# Substitutions in a nanobody directed at a DUF493 family protein

The target, a DUF493 family protein from Bacteroidota, has the sequence: MTEDELKKFKEKLVETTTFPSVYMFKFIVPSEHRNIALVENLFEEEADIHTKESESGKYISITATQVAMNAEEILHIYKKASEVKGIIFL

The starting binder is a 115-residue nanobody (VHH): QLQLVESGGGLVQAGGSMRLSCAASRNIDDYEGGWHRQAPGKQRELVAKITIIQSNYADSVKGRFTISRDNTKNTVYLQMNSLKVEDTAVYYCAALDILKDKEYWGQGTQVTVSS

Co-folded model of the target and the binder:
Amino acid sequence: MTEDELKKFKEKLVETTTFPSVYMFKFIVPSEHRNIALVENLFEEEADIHTKESESGKYISITATQVAMNAEEILHIYKKASEVKGIIFL
Amino acid sequence: QLQLVESGGGLVQAGGSMRLSCAASRNIDDYEGGWHRQAPGKQRELVAKITIIQSNYADSVKGRFTISRDNTKNTVYLQMNSLKVEDTAVYYCAALDILKDKEYWGQGTQVTVSS
């Protein structure tokens, strides 16, 4: 994930969101237990997290909902999540 | 069934610009959006793809084309600048449901770049 992608996403996020906000992250990772743990550790204990395997079994969908006080909290999670190889942000 | 309808194609002079739109019949937030093209006598090739944050481009279009999406309108866009005759093709919109491993396609829109 490039700095340009982050900048464009931040601009869109600020334009479309009033903070504090309940924000839903939708991440897709290769189907490995390690990837699930890495992603789940990014969220607060109070986060509402659901996982679902893709029909092919190749991927795990992780949907996490939590309150964000500002755009930087959301961006921080995307930055950390980008360290997971093969992650897709929906 | 998800339906995709491309618009915005036509005839343009080399060096010109054109914007393609792809309207989806329903919400596509959970899809990877994409644009592909097929020139006469060639195989269909990926031009660009996009999720909420990530975008990727074919090397032949980097710096000239920009993919974007507006989820409130269920629409994916392709802004094409500095067009070349080589960009002449039928452009197809695609949406990939990664979880179901299912891809949906539009019928295509012709882009013709004249010198």

Numbering is sequential along each chain and does not follow an antibody scheme. One part of the target site brings together Met1, the helical residues Glu5, Phe9 and Tyr78, and the C-terminal stretch from Ile87 to Leu90. The other comprises the strand residues Lys26, Ile28, Tyr59 and Ser61 and the loop residues Ser54 and Glu55.

In the starting complex, binder residues Thr51 to Ser55 of CDR2 meet the first part, while Ile98, Leu99 and Lys100 of CDR3 lie mainly against the second. Asp30 of CDR1 forms a salt bridge with target Lys26.

All structures and outcomes here are predicted computationally, and none is measured. Each design is built on and compared with the reference, meaning the best design up to that point, initially the starting nanobody. Residues below belong to the binder unless identified as the target's.

## Design 1: tryptophan in place of Asp30, valine in place of Ile52

With tryptophan in place of Asp30 and valine in place of Ile52, the design ranks far worse than the reference. Asp30 pairs with target Lys26, and Ile52 rests against target Phe9, Phe89 and Leu90. The variant cannot be placed reliably on the target, so its contacts are unknown. Tryptophan removes the negative charge and valine offers less hydrophobic surface, and either change could be responsible.

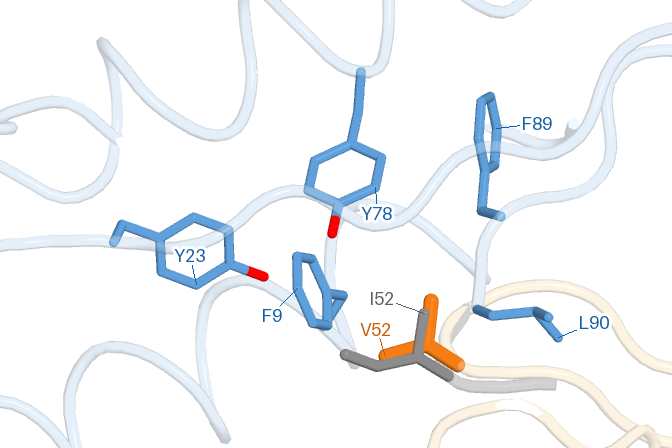
Valine in place of Ile52 is shown with target Phe9, Tyr78, Phe89 and Leu90, with the old side chain in gray, the new one in orange and target residues in blue. Each close-up shows one of several predicted models, with close polar atoms joined by dashes; only those that persist from model to model count as bonds in the text.

## Design 2: leucine in place of Asp30, phenylalanine in place of Tyr31

Leucine in place of Asp30, together with phenylalanine in place of Tyr31, is predicted to impair binding severely. Again, no dependable model of the complex emerges. In the reference, Tyr31 only grazes target Leu90, whereas Asp30 makes a salt bridge to target Lys26 that leucine cannot form. Loss of the charge is a plausible cause shared with design 1, although neither design isolates it.

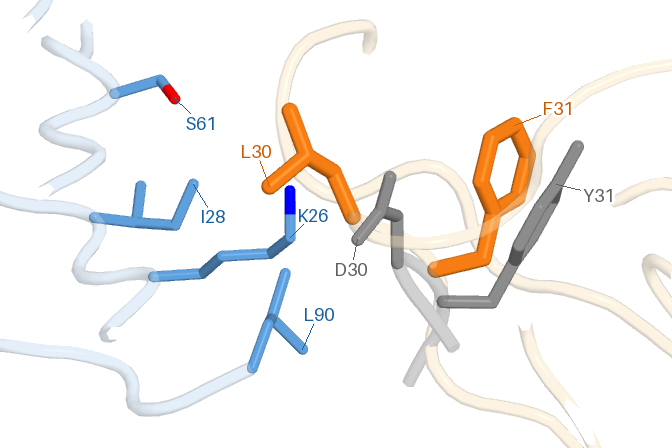
Leucine in place of Asp30 and phenylalanine in place of Tyr31 appear with target Lys26, Ile28, Ser61 and Leu90.

## Design 3: tyrosine in place of Gln54, arginine in place of Lys100

Combining tyrosine in place of Gln54 with arginine in place of Lys100 gives a design that ranks far worse. Gln54 hydrogen-bonds to the backbone of target Ile87 and Phe89, and Lys100 lies against target Glu55. The modelled arrangement of the variant is too uncertain to interpret. Arginine preserves the positive charge, so the bulky, rigid tyrosine is the likelier source of difficulty on chemical grounds.

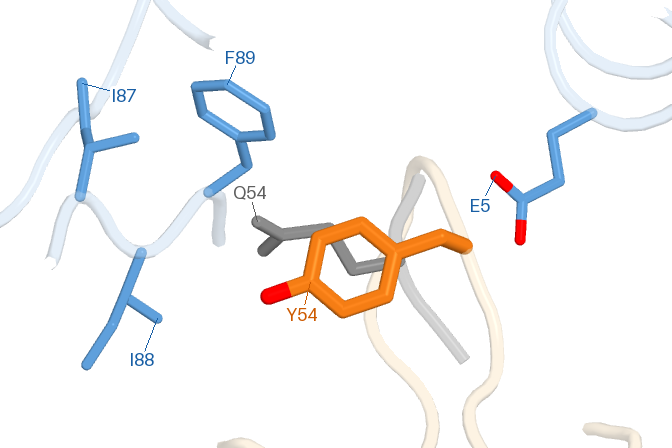
Tyrosine in place of Gln54 is shown with target Glu5, Ile87, Ile88 and Phe89.

## Design 4: methionine in place of Ile52, leucine in place of Gln54

Methionine in place of Ile52 and leucine in place of Gln54 are together predicted to impair binding. Met52 keeps the contact with target Leu90 but loses those with target Phe9 and Phe89. Leu54 touches target Met1, Glu5 and Phe89 without the hydrogen bonds that glutamine makes. Thr51 gains contact with target Leu90, while the Ser55 backbone loses its hydrogen bond to target Glu5. The added packing apparently fails to offset these losses.

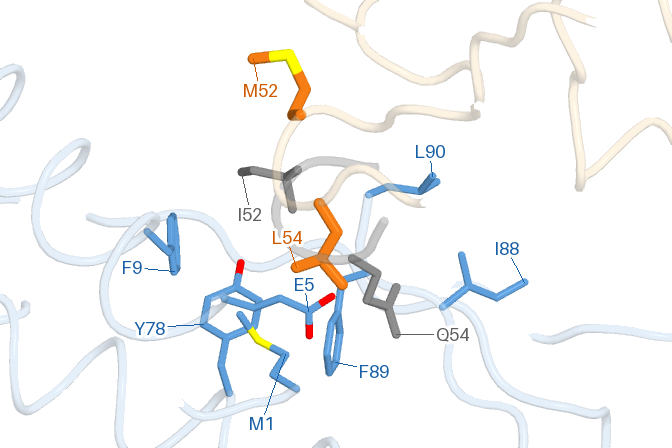
Methionine in place of Ile52 and leucine in place of Gln54 appear with target Met1, Glu5, Phe9, Phe89 and Leu90.

## Design 5: phenylalanine in place of Ile53

The design with phenylalanine in place of Ile53 ranks worse. Both side chains contact target Met1, Phe9, Tyr78 and Phe89, but in the variant the neighbouring Gln54 loses its hydrogen bond to the backbone of target Ile87. The larger ring finds no new partner and may shift CDR2 slightly, so a patch rich in aromatic residues need not favor another one.

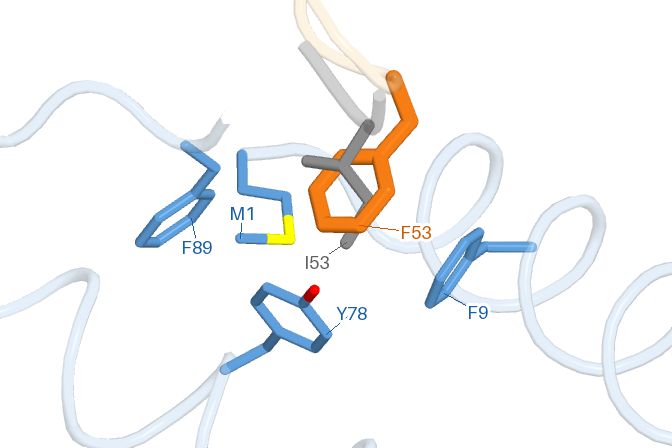
Phenylalanine in place of Ile53 is shown with target Met1, Phe9, Tyr78 and Phe89.

## Design 6: glycine in place of Asp29, phenylalanine in place of Tyr31

Glycine in place of Asp29, paired with phenylalanine in place of Tyr31, is predicted to impair binding. Both positions make only glancing contact with target Leu90, before and after substitution, so their own contacts do not explain the result. The hydrogen bond from Gln54 to the backbone of target Ile87 disappears, which may reflect an indirect effect of CDR1 on the seating of CDR2.

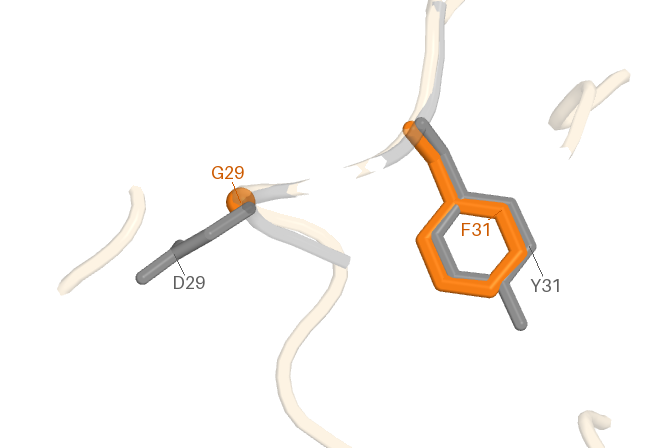
Glycine in place of Asp29 and phenylalanine in place of Tyr31 are shown, with no target residue near enough to draw.

## Design 7: threonine in place of Leu96

Threonine in place of Leu96 leaves the ranking essentially unchanged. Neither side chain at this CDR3 position makes lasting contact with the target, consistent with the tolerance for a smaller, more polar residue. The substitution is not retained, and the starting nanobody remains the reference.

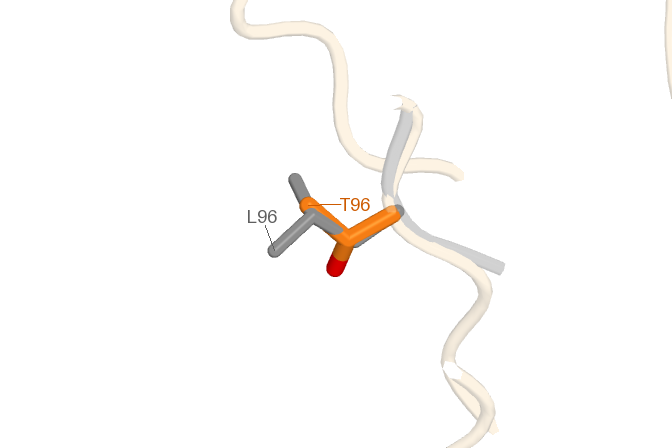
Threonine in place of Leu96 is shown, with no target residue close enough to appear.

## Design 8: glycine in place of Asp29, leucine in place of Ile52

Glycine in place of Asp29, paired with leucine in place of Ile52, is predicted to improve binding. Leu52 keeps the contacts with target Phe9, Phe89 and Leu90, reaches target Tyr78, and forms a main-chain hydrogen bond with the backbone of target Phe89. Nearby, Thr51 now rests on target Ile88, and Ser55 gains further hydrogen bonding to target Glu5.

Leucine branches farther from the backbone than isoleucine does, which may let it settle among the aromatic rings while the main chains pair. Gly29, like the aspartate, scarcely meets target Leu90. The contacts therefore point toward position 52, but the contributions are not separated. Both substitutions enter the new reference.

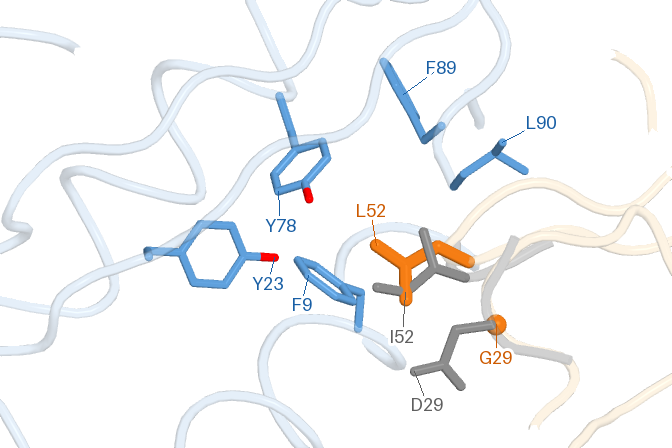
Leucine in place of Ile52 and glycine in place of Asp29 appear with target Phe9, Tyr78, Phe89 and Leu90.

## Design 9: asparagine in place of Leu99

With asparagine in place of Leu99, the design ranks worse. The main-chain hydrogen bond with target Glu55 persists, but packing against target Ile28, Ser54 and Ser61 is lost. Asparagine resembles leucine in shape yet is polar, which suggests that this surface prefers a nonpolar partner despite its serines.

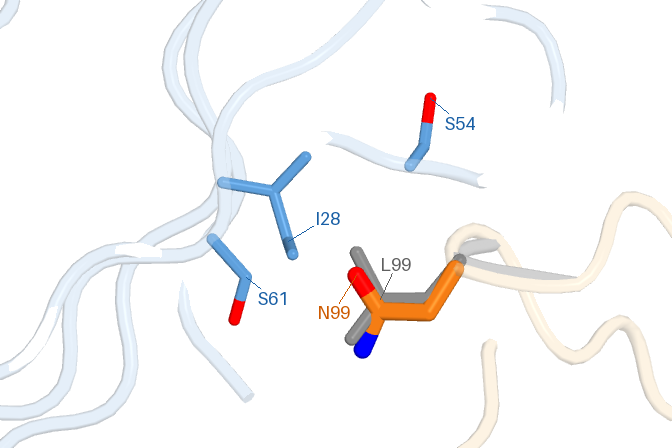
Asparagine in place of Leu99 is shown with target Ile28, Ser54 and Ser61.

## Design 10: valine in place of Gln54

With valine in place of Gln54, the design ranks better and becomes the reference. Valine gives up the hydrogen bonds to the backbone of target Ile87 and Phe89, along with packing against the latter, and instead touches target Met1. The contacts alone do not readily explain the gain. One possibility is that glutamine's hydrogen bonds barely repay the cost of immobilising a flexible side chain and removing its surrounding water.

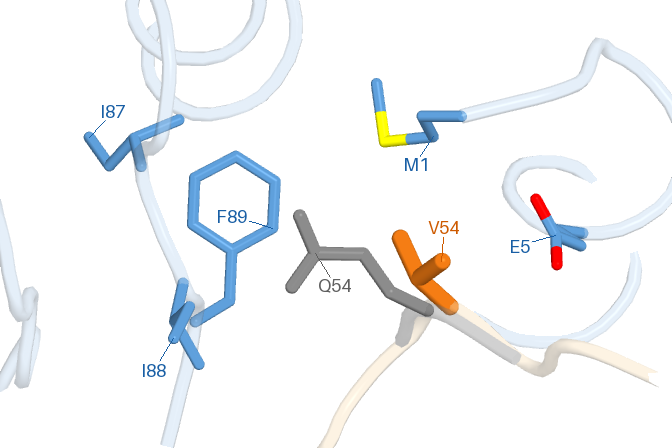
Valine in place of Gln54 appears with target Met1, Glu5, Ile87 and Phe89.

## Design 11: asparagine in place of Val54, threonine in place of Leu99

The combination of asparagine in place of Val54 and threonine in place of Leu99 is predicted to impair binding. Asn54 leaves target Met1 to contact and hydrogen-bond with target Glu5. Thr99 retains contact with target Ser54 and the main-chain bond with target Glu55, but no longer reaches target Ile28 or Ser61. This resembles the loss in design 9 and could account for the outcome, leaving the effect of Asn54 uncertain.

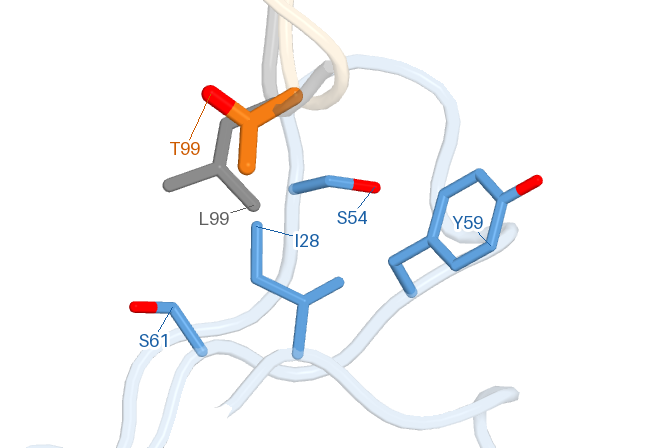
Threonine in place of Leu99 is shown with target Ile28, Ser54, Tyr59 and Ser61.

## Design 12: alanine in place of Val54, leucine in place of Ile98

A design carrying alanine in place of Val54 and leucine in place of Ile98 ranks worse. Whereas valine sits against target Met1, the shorter alanine only brushes target Met1 and Glu5. Leu98 has the same partners as isoleucine, namely target Ile28, Tyr59 and Ile88. A hydrogen bond present in the reference between the Arg69 backbone and target Lys12 is also lost. Reduced packing at position 54 is a reasonable explanation, though a poorer fit at position 98 cannot be excluded.

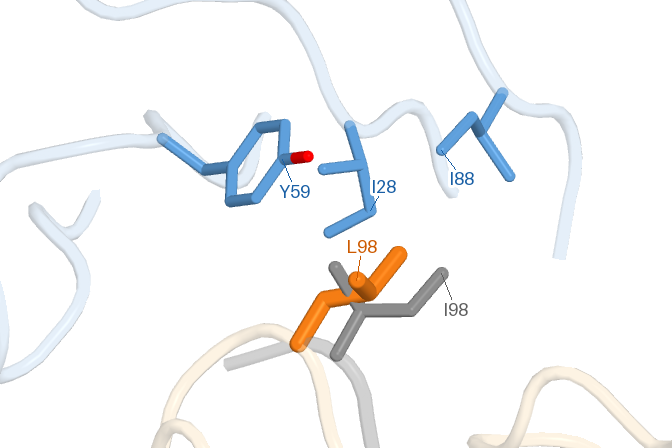
Leucine in place of Ile98 appears with target Ile28, Tyr59 and Ile88.

## Design 13: proline in place of Leu52, asparagine in place of Ser55

Proline in place of Leu52 and asparagine in place of Ser55 are together predicted to impair binding greatly. Pro52 still touches target Phe89 and Leu90 and gains a backbone hydrogen bond to target Lys12. However, it loses contact with target Phe9 and Tyr78, as well as the main-chain bond with target Phe89. Asn55 has no stable contact to replace serine's hydrogen bonds to target Glu5.

The disruption spreads, as Ile53 parts from target Glu5, Val54 from target Met1 and Arg69 from target Lys12. Proline lacks an amide hydrogen and restricts the backbone, so it may distort CDR2, although Asn55 may also contribute.

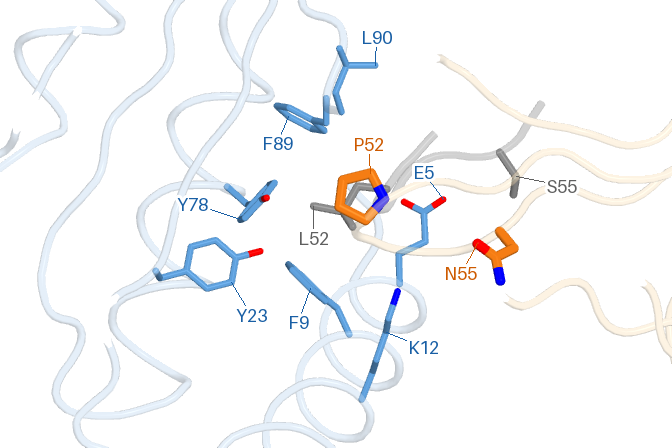
Proline in place of Leu52 and asparagine in place of Ser55 are shown with target Glu5, Phe9, Lys12, Tyr78, Phe89 and Leu90.

## Design 14: valine in place of Glu32, methionine in place of Leu99

Valine in place of Glu32 and methionine in place of Leu99 are together predicted to improve binding. Met99 preserves leucine's contacts with target Ile28, Ser54 and Ser61 and the main-chain bond with target Glu55, and it extends to target Lys52 and Glu53. Its longer, flexible side chain appears well suited to lying along this strand. The gain comes despite loss of the hydrogen bond between the Arg69 backbone and target Lys12.

Position 32 has no persistent target contact as either glutamate or valine, but an indirect effect on charge or loop shape remains possible. Both substitutions are carried into the new reference.

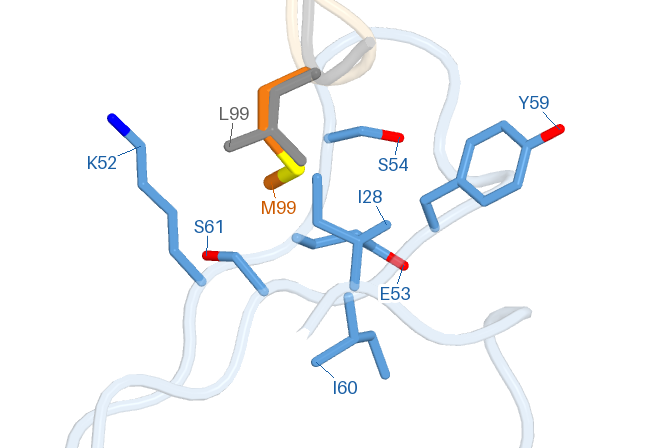
Methionine in place of Leu99 appears with target Ile28, Lys52, Glu53, Ser54 and Ser61.

## Design 15: tyrosine in place of Leu52

Tyrosine in place of Leu52 yields a design that ranks far worse. Tyr52 keeps contact with target Phe9, Tyr78 and Leu90 and adds a hydrogen bond to target Tyr23. It no longer packs against target Phe89, although their main chains remain bonded. Thr51 gains a hydrogen bond to the backbone of target Phe89, and Ile53 loses contact with target Glu5. These modest changes do not fully explain so large a decline, but the ring may be too bulky, or its hydroxyl too costly to bury.

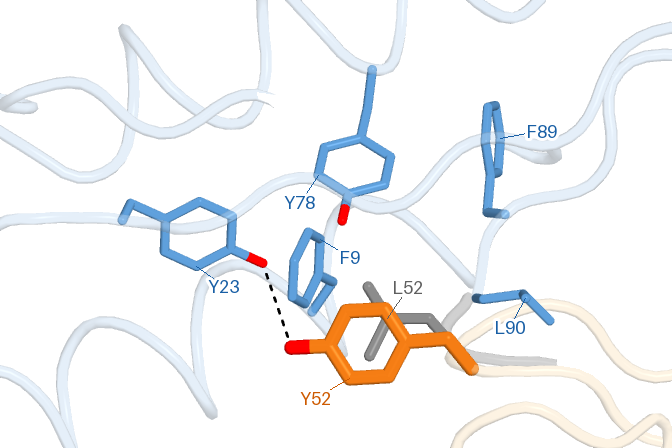
Tyrosine in place of Leu52 is shown with target Phe9, Tyr23, Tyr78, Phe89 and Leu90.

## Design 16: phenylalanine in place of Ile53

On the current reference, phenylalanine in place of Ile53 is predicted to impair binding. The ring retains contact with target Met1, Phe9, Tyr78 and Phe89, and exchanges target Glu5 for target Leu6. The agreement with design 5, although both neighbouring binder residues now differ, suggests that isoleucine's compact shape is the better match for this patch.

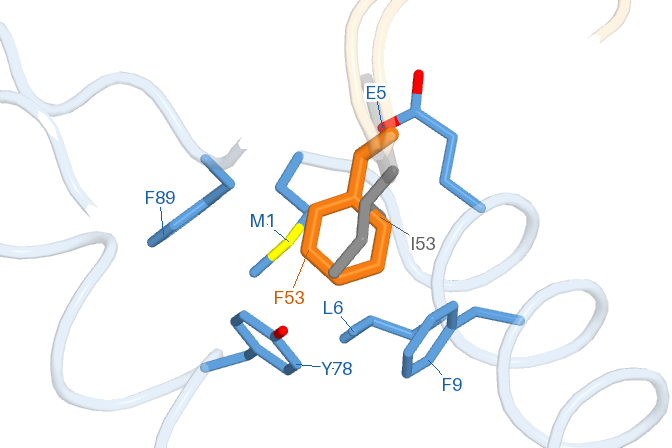
Phenylalanine in place of Ile53 appears with target Met1, Glu5, Leu6, Phe9, Tyr78 and Phe89.

## Design 17: arginine in place of Lys100

Predicted binding is about the same with arginine in place of Lys100. Both long, positively charged side chains lie against target Glu55, and the reference keeps lysine. This neutrality supports the inference that Tyr54 causes the decline in design 3, though the surrounding sequence differs there.

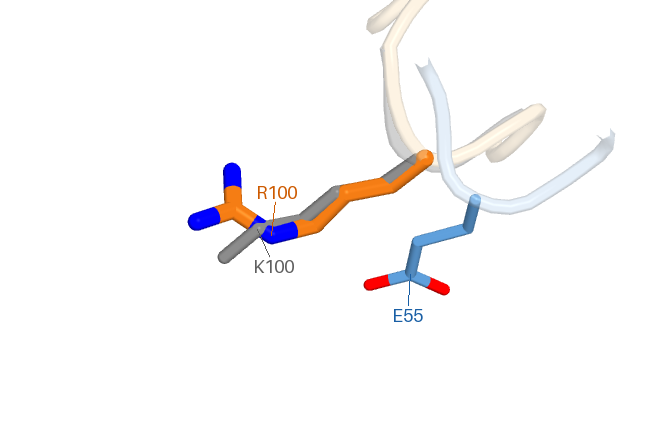
Arginine in place of Lys100 is shown with target Glu55.

## Design 18: glutamate in place of Val54

The design with glutamate in place of Val54 ranks roughly level with the reference. Valine at this stage contacts target Met1 and Glu5. Glutamate keeps both partners, adds target Phe89 and hydrogen-bonds to the backbone of target Met1, but it also places a negative charge near target Glu5. Repulsion may cancel the benefit of the added contacts, and valine is retained.

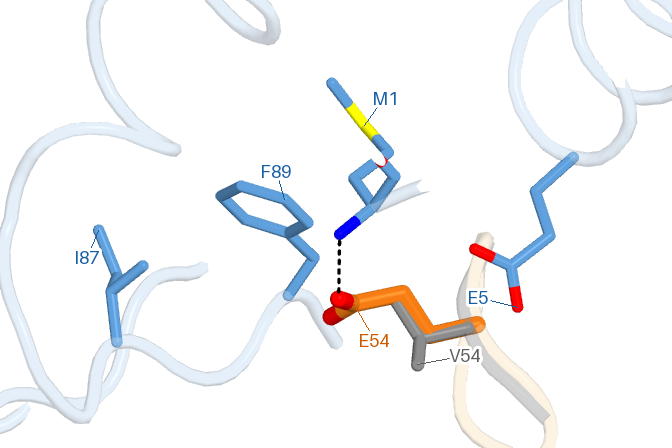
Glutamate in place of Val54 appears with target Met1, Glu5, Ile87 and Phe89.

## The final design and the preferences of the target

The best design overall is design 14, with the sequence: QLQLVESGGGLVQAGGSMRLSCAASRNIGDYVGGWHRQAPGKQRELVAKITLIVSNYADSVKGRFTISRDNTKNTVYLQMNSLKVEDTAVYYCAALDIMKDKEYWGQGTQVTVSS

It carries glycine in place of Asp29, valine in place of Glu32, leucine in place of Ile52, valine in place of Gln54 and methionine in place of Leu99. It ranks far better than the starting nanobody, and its interface is predicted with confidence.

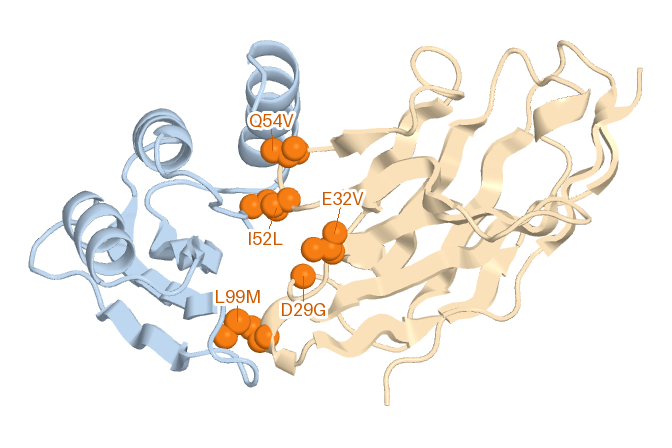
The whole final complex is shown with the target in pale blue, the binder in pale orange and the side chains that differ from the start as orange spheres.

The predictions favor aliphatic CDR2 side chains against the hydrophobic patch formed by target Phe9, Tyr78, Phe89 and Leu90. The best-ranked arrangement has leucine at position 52, its backbone paired with that of target Phe89, and isoleucine at position 53. Position 54, beside target Met1 and Glu5, does better with valine than glutamine and also tolerates glutamate, while Ser55 supplies a backbone hydrogen bond to target Glu5.

In CDR3, they favor a sizeable nonpolar residue at position 99 that covers target Ile28, Ser54 and Ser61, with methionine reaching farthest. Ile98 provides hydrophobic contact with target Ile28, Tyr59 and Ile88, and either lysine or arginine serves at position 100. Keeping Asp30 opposite target Lys26 also appears favorable, although it is only ever replaced alongside another substitution.

The predictions disfavor tyrosine at position 52, phenylalanine at position 53 and short polar residues at position 99. On the weaker evidence of paired substitutions, they also disfavor proline at position 52 and tyrosine at position 54. Across this site, they tend to reward a close nonpolar fit more consistently than additional hydrogen bonds.